Client: My target is the endoribonuclease YbeY from Anaplasma. The site spans helices, a strand and loops, with acidic residues beside a hydrophobic patch.

Target sequence: MPVEVSTIDRKWYRIIRKPKATSQEIVLFALRELKVDRYNPIVSVVLAHDALLLELNHKYRNINKPTNVLSFNYEALSHNCCLGEIFLSIDRLTYESKTLGVEVHAHFTHMLIHGVLHILGYDHEVPEDAQEMQALEIDLLSKRSIENPYLIQE

Starting nanobody: EVQLVESGGGLVQAGGSLRLSCAASGRTFRIKSMGWFRQAPGKERTFVARINWAVGIPYYADSVKGRFTISRDNAKNTVYLQMNSLKPEDTAIYYCAAKTWVGLGGSYRYWGQGTQVTVSS

Predicted starting complex, target first:
Amino acid sequence: MPVEVSTIDRKWYRIIRKPKATSQEIVLFALRELKVDRYNPIVSVVLAHDALLLELNHKYRNINKPTNVLSFNYEALSHNCCLGEIFLSIDRLTYESKTLGVEVHAHFTHMLIHGVLHILGYDHEVPEDAQEMQALEIDLLSKRSIENPYLIQE
Amino acid sequence: EVQLVESGGGLVQAGGSLRLSCAASGRTFRIKSMGWFRQAPGKERTFVARINWAVGIPYYADSVKGRFTISRDNAKNTVYLQMNSLKPEDTAIYYCAAKTWVGLGGSYRYWGQGTQVTVSS
Repeated sequence: MPVEVSTIDRKWYRIIRKPKATSQEIVLFALRELKVDRYNPIVSVVLAHDALLLELNHKYRNINKPTNVLSFNYEALSHNCCLGEIFLSIDRLTYESKTLGVEVHAHFTHMLIHGVLHILGYDHEVPEDAQEMQALEIDLLSKRSIENPYLIQE
Repeated sequence: EVQLVESGGGLVQAGGSLRLSCAASGRTFRIKSMGWFRQAPGKERTFVARINWAVGIPYYADSVKGRFTISRDNAKNTVYLQMNSLKPEDTAIYYCAAKTWVGLGGSYRYWGQGTQVTVSS
């Protein structure tokens, strides 16, 4: 199984149904839809919390606050490569699901897809890049029957 | 440390075609995406096309959709821009640009010197 998932916070089991299996399924879906699954890339997912993401965000981005998802690319895409790692915060997931009024599974799916696109080299630092990445996110989410998350951004 | 070298520019009649190439060289690095921008006389540089290096999905400015095609050759660290149905308004200096996994995120950190494309009526 090329998607390896670990959790370091038991809250994930109360909030996401079968969080490891669900994470694996979502990440494999995204890789397959982007037609990179044929490379059998290794992706790691760490289901974590604000304390870890704050530490990582501070260490690698020099930002002293937690964030919902962080992604690290390790190797270029090639057969059996160690492609990268995605970290998620259960605390940000639950907080944002509540404040945005988005169903928790939908927000979780979006965060994972967002992370996969980052480890594949998409970003959103300038408008044209953001438009490209968001269009891919909308397309992938729609194939999972999840509404466009950017319609509620006003 | 990374050099981008464009080629393929020139003079062409309206309706004609040109193919631009951009080869990346220098120290070992990992490309995130590569693309093309253009600058017409007296105008700001504008986005034309880019291609994600891992996935290979292209992205185009509306003004060139259907006429231009971007492609890549990962083995040669080279990106191509096939320009068909050229119009006088496509006249510009075309710049190759690259993002890598090193340096400031989201920025096209490396730029070529540009190649002139002139489309005459």

How do they meet?

Consultant: Every structure and outcome here is computed, with nothing measured. Numbering runs sequentially along each chain, without an antibody scheme. Binder K32, R50 and K99 form salt bridges within the target's acidic cluster of D123, D129 and E132. Binder A54 and V55 rest against target L120, and binder W101 against target N73, I119 and G121.

Client: Is binding preserved in the Y59F variant?

Consultant: Yes, predicted binding is essentially preserved. This CDR2 tyrosine hydrogen-bonds to target Q131 and lies against E132. Phenylalanine loses the bond but touches both residues, so the hydroxyl seems dispensable. The starting design remains the incumbent, our best so far.

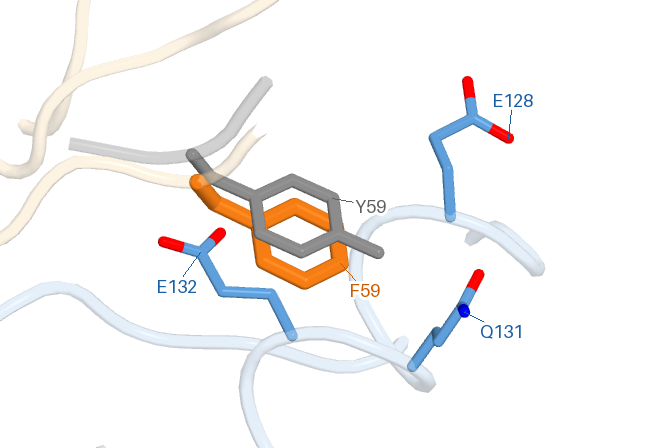
Y59F near target E128, Q131 and E132, with the old side chain gray, the new one orange and target residues blue. Each close-up shows one of several predicted models, with close polar atoms joined by dashes; the text goes by what most predictions agree on, which may be fewer bonds.

Client: I'm tempted to drop Y59R. Would I miss a better binder?

Consultant: No, drop it; predicted binding declines sharply. Arginine might seem suited to this acidic helix, but no reliable complex emerges. Losing the ring against target E132 may be the cost, since phenylalanine is tolerated.

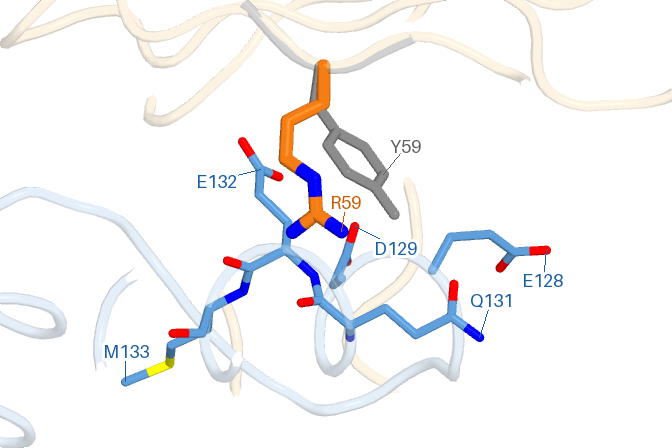
Y59R laid onto the earlier design's pose, near target E128, D129, Q131 and E132.

Client: Where does R30G with V55F stand relative to the incumbent?

Consultant: Far behind in predicted binding, with no dependable placement. In CDR1, glycine removes the side chain that hydrogen-bonds to target N73 and touches A76. In CDR2, phenylalanine may crowd valine's spot against target L34 and L120. Either change could be responsible.

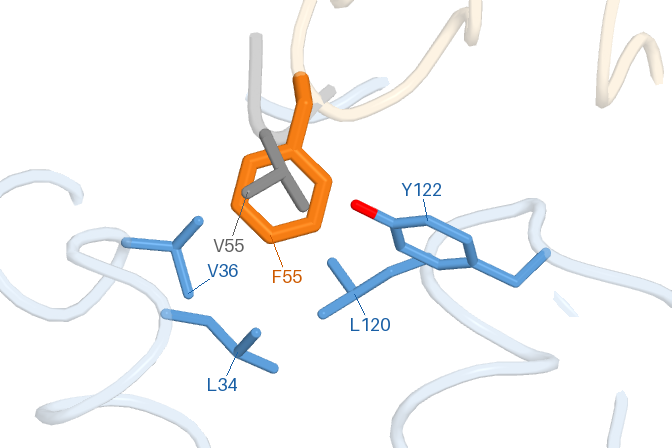
V55F beside target L34, V36, L120 and Y122.

Client: Is binding preserved with A54V and W101S?

Consultant: No, it's predicted to be greatly reduced, and the binder's position becomes uncertain. CDR2's alanine sits against target L77 and L120, where valine may be too bulky. Serine removes CDR3's broad ring against target N73, I119 and G121. Their effects can't be separated.

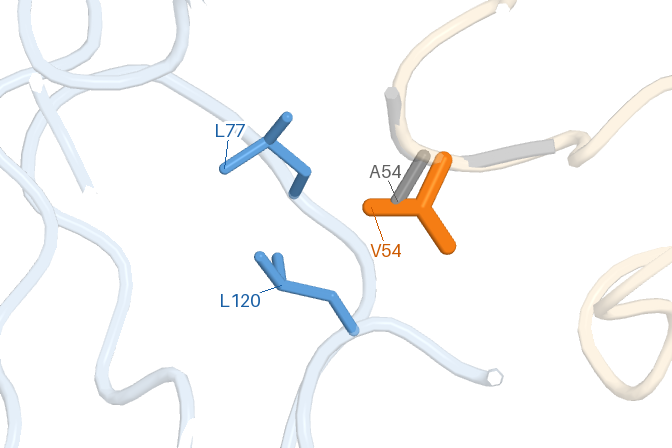
A54V beside target L77 and L120.

Client: Would dropping R30G with W101L mean missing a better binder?

Consultant: No, expected binding falls steeply, leaving no trustworthy new contacts to inspect. Leucine is hydrophobic but lacks tryptophan's flat surface, and glycine can't replace arginine's side chain. Both original residues touch target N73, so that region may lose support twice over.

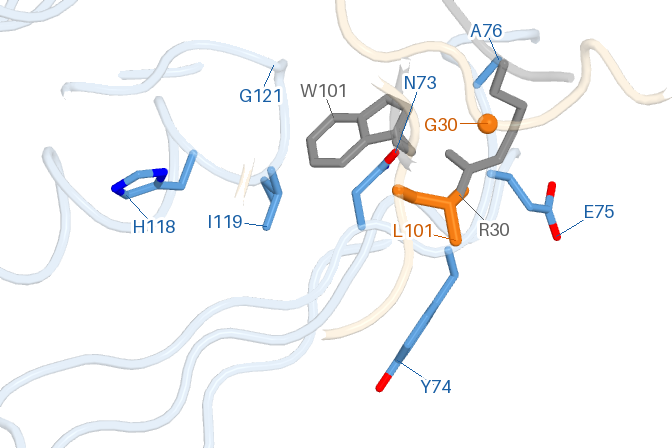
W101L and R30G near target N73, A76, I119 and G121.

Client: Where does R30L with W101Y stand?

Consultant: Far behind in the predictions, again without a convincing complex. Tyrosine offers target I119 and G121 a smaller ring, while leucine can't reproduce arginine's hydrogen bond to target N73. Keeping an aromatic isn't enough in this pair, though I can't blame tyrosine alone.

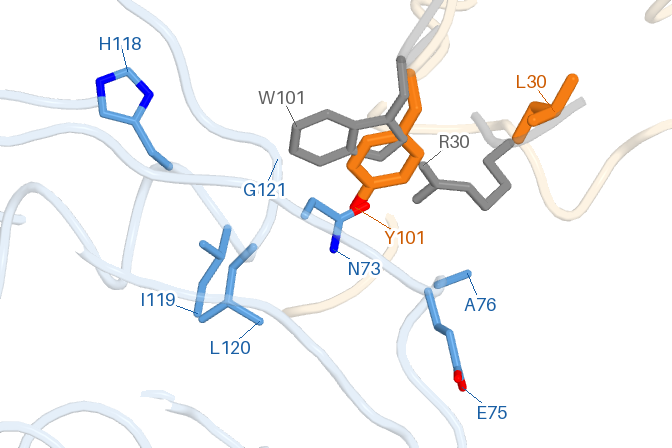
W101Y and R30L near target N73, A76, I119 and G121.

Client: Is binding preserved with V55T and L104R?

Consultant: Preserved and improved, by prediction, so both changes enter the incumbent. Valine touches target L34 and L120; the similarly sized threonine keeps L120 and meets target Y122, adding a hydrogen bond. CDR3 position 104 makes no consistent contact before or after. The new bond is a plausible explanation, but neither change is isolated here.

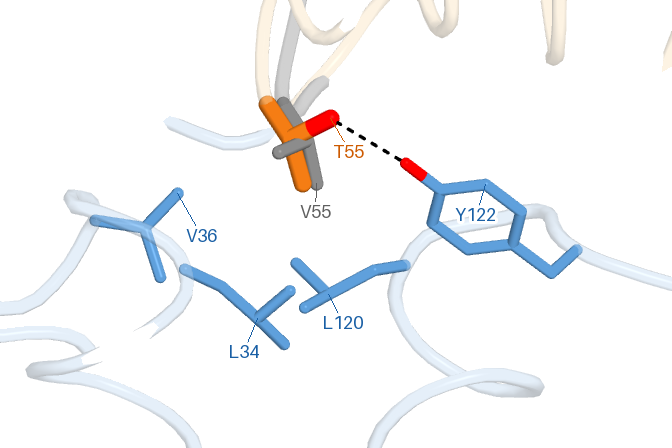
V55T among target L34, V36, L120 and Y122.

Client: I'm tempted to drop Y108E. Would I miss anything?

Consultant: Yes, keep it; it's predicted to bind better and joins the incumbent. Neither side chain at this CDR3 position steadily touches the target. Elsewhere, framework F37 gains contact with target E128, and binder R104 with target Y60 and F72, while binder W101 loses a contact with target L120. The loop may settle differently, but no direct contact explains the gain.

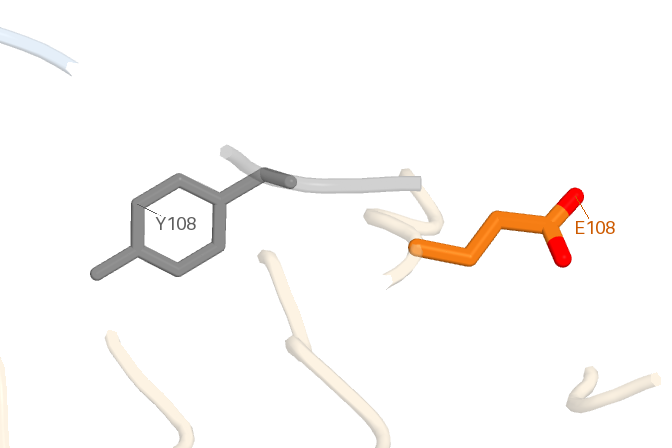
Y108E with the old binder laid onto the new pose and no target residue close enough to draw.

Client: Where does the reversal R104L stand?

Consultant: Level with the incumbent in predicted binding, so arginine stays. Leucine keeps the contacts with target Y60 and F72 and adds Y74, while binder F37 loses target E128. These aromatics apparently don't require a positive partner.

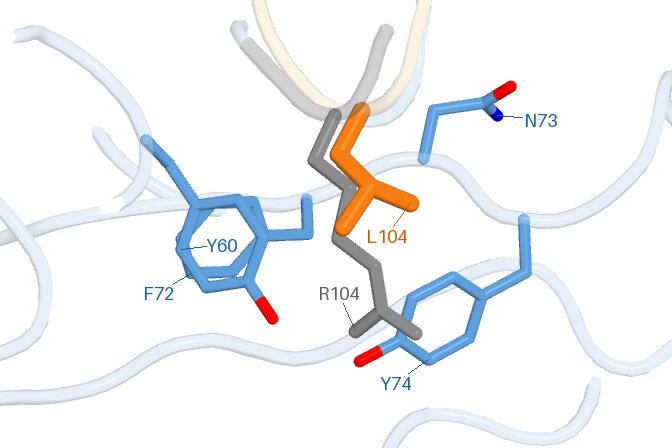
R104L beside target Y60, F72, N73 and Y74.

Client: Is binding preserved with Y59K?

Consultant: No, modelled binding is reduced. The incumbent's tyrosine lies against target Q131 and E132, whereas lysine touches only E132. Target E128 also loses its contacts with binder F37 and F47, and its backbone hydrogen bond with binder R50. Taken with phenylalanine and arginine, this suggests that a ring serves better here than a complementary charge.

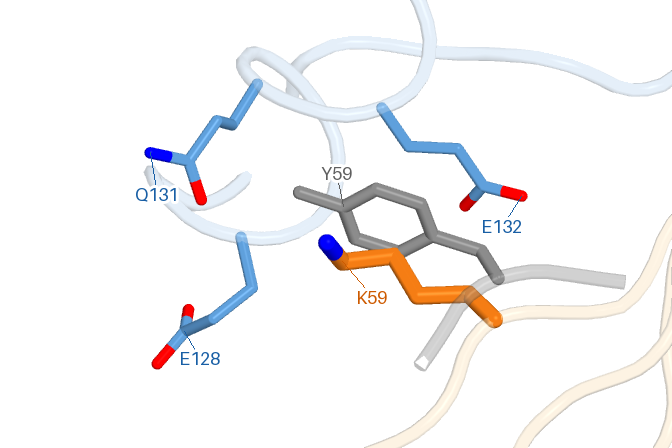
Y59K near target E128, Q131 and E132.

Client: Would I miss a better binder by dropping R30K with S107D?

Consultant: No, drop it; predicted binding declines. Lysine loses arginine's hydrogen bond to target N73 and finds no stable replacement. In CDR3, serine hydrogen-bonds to target E125, whereas aspartate puts negative charge near target D123 and E125. Lost bonds and repulsion could both contribute.

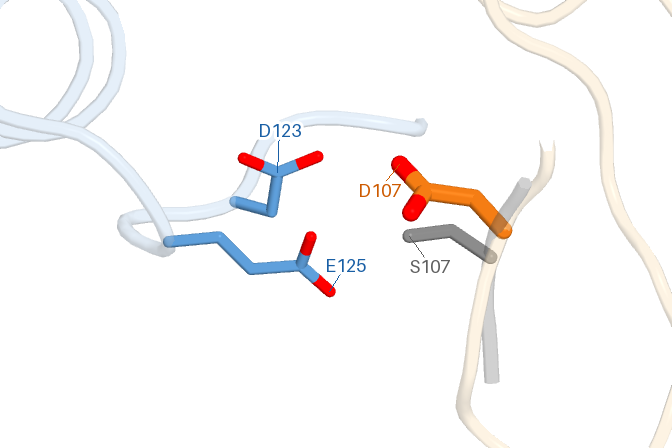
S107D near target D123 and E125.

Client: Where does R109W stand against the incumbent?

Consultant: Level in the predictions, so it isn't adopted. This CDR3 arginine forms salt bridges with target E128 and D129, while tryptophan only grazes D129. Binder Y59 regains its hydrogen bond to target Q131, and binder F37 loses target E128. Those salt bridges appear to add little, or their loss is offset.

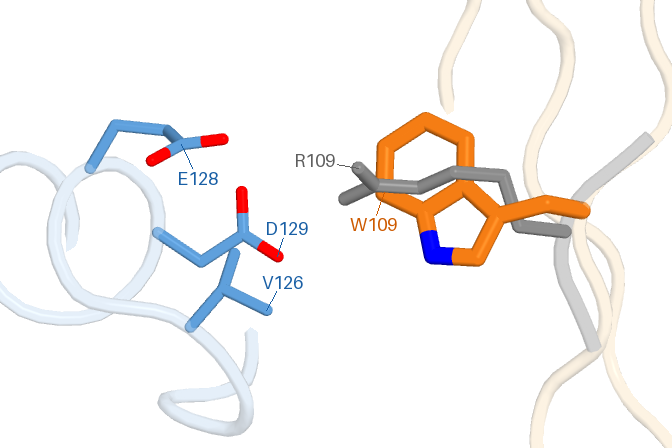
R109W near target V126, E128 and D129.

Client: Is binding preserved with T100V?

Consultant: Preserved and improved in the model, making this the incumbent. Neither residue at this CDR3 position has a lasting target contact, but binder R104 gains a backbone-to-backbone hydrogen bond with target N73. Swapping a hydroxyl for a methyl may favor a loop shape that meets the target's strand.

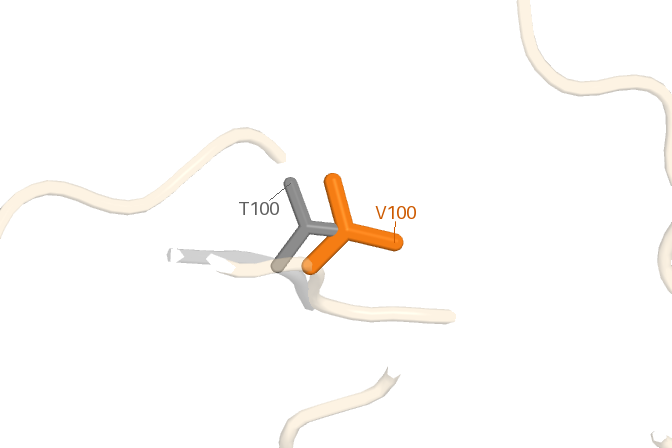
T100V, with no target residue close enough to draw.

Client: I'm tempted to drop I31L with R104L. Would that cost me a better binder?

Consultant: No, it's expected to bind about the same, and the incumbent stays. CDR1 position 31 has no regular target partner either way. Leucine at 104 keeps the contact with target F72 and the backbone bond to N73, adding target Y60 and Y74 without evident benefit.

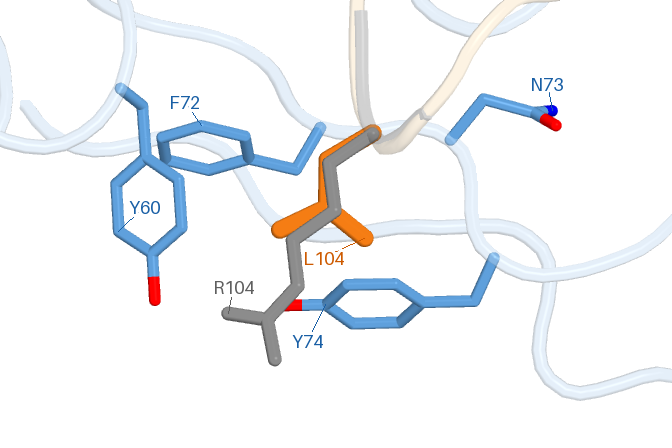
R104L near target Y60, F72, N73 and Y74.

Client: And where does R104W stand?

Consultant: Level in predicted binding, so arginine remains. Tryptophan also adds target Y60 and Y74 while retaining F72 and the bond to N73. A backbone bond needs no particular side chain, which may help explain this position's tolerance.

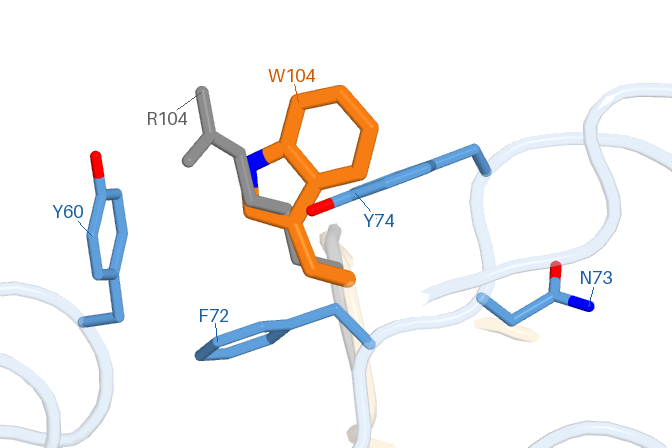
R104W beside target Y60, F72, N73 and Y74.

Client: Is binding preserved with S107E?

Consultant: No, it's predicted to weaken. Glutamate gives up serine's hydrogen bond to target E125 and brings like charge near D123. Binder R104 loses its backbone bond, and binder F37 its contact with target E128. Binder R30 gains target A76 and binder Y59 bonds to target Q131, without making up the difference. This single change supports repulsion as an explanation for the earlier aspartate variant too.

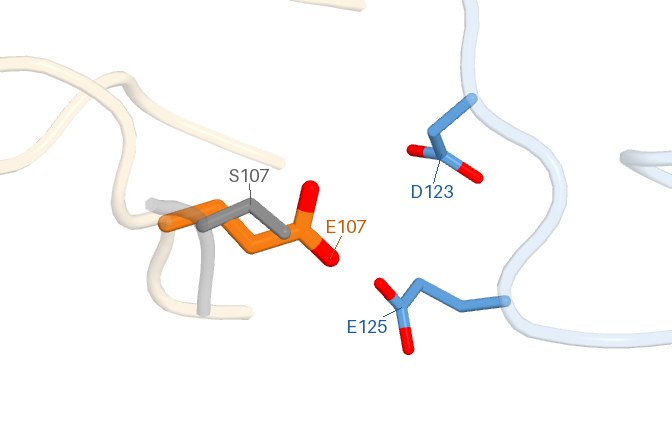
S107E near target D123 and E125.

Client: Would dropping R109E mean missing a better binder?

Consultant: No, computed binding is about the same, so it isn't kept. In this incumbent, arginine only brushes target V126, and glutamate makes no persistent contact. Binder F37 loses target E128, and binder S107 its bond to target E125. That suggests the acids at 107 cost more than just a hydrogen bond.

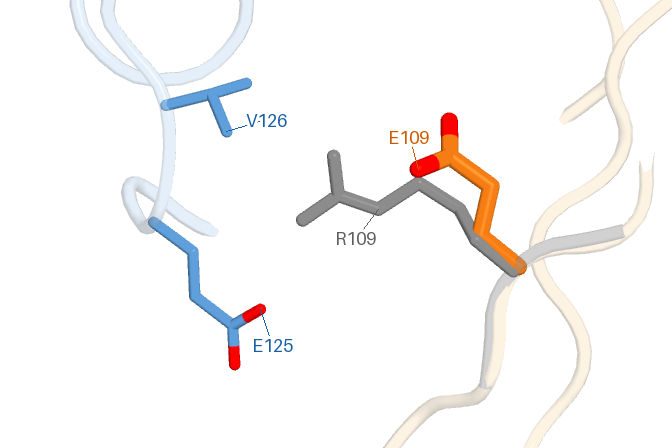
R109E near target E125 and V126.

Client: Which design is best overall?

Consultant: The one carrying V55T, T100V, L104R and Y108E. It has a confidently modelled interface and is predicted to bind far better than the start.

Final sequence: EVQLVESGGGLVQAGGSLRLSCAASGRTFRIKSMGWFRQAPGKERTFVARINWATGIPYYADSVKGRFTISRDNAKNTVYLQMNSLKPEDTAIYYCAAKVWVGRGGSERYWGQGTQVTVSS

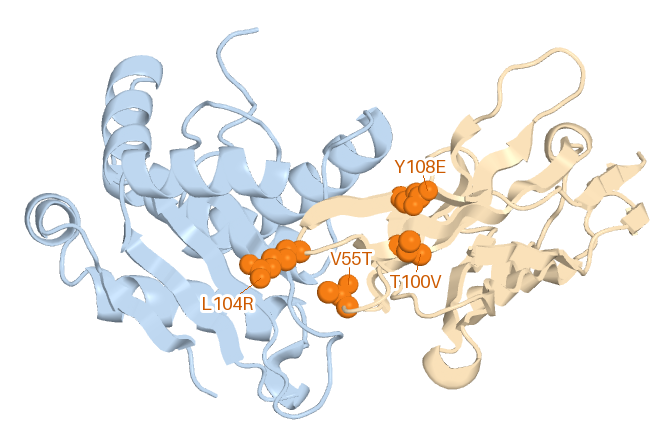
The whole final complex, with the target pale blue, the binder pale orange and side chains that differ from the start as orange spheres.

Client: So what does this target want from a binder?

Consultant: The predictions favor designs with binder K32, R50 and K99 facing the acidic cluster and N52 bonding to target L120's backbone, although none of these is varied. They also favor keeping binder R30 for target N73, small A54 against target L77 and L120, and broad W101 over target I119 and G121. That evidence comes only from paired changes.

Binder position 55 appears suited to a small side chain that can hydrogen-bond to target Y122, 59 to an aromatic ring, and 107 to a neutral polar residue. Binder V100 and E108 seem to help indirectly, while 104 and 109 accept quite different side chains. The predictions argue against lysine or arginine at 59, despite the acidic surroundings, and against negative charge at 107.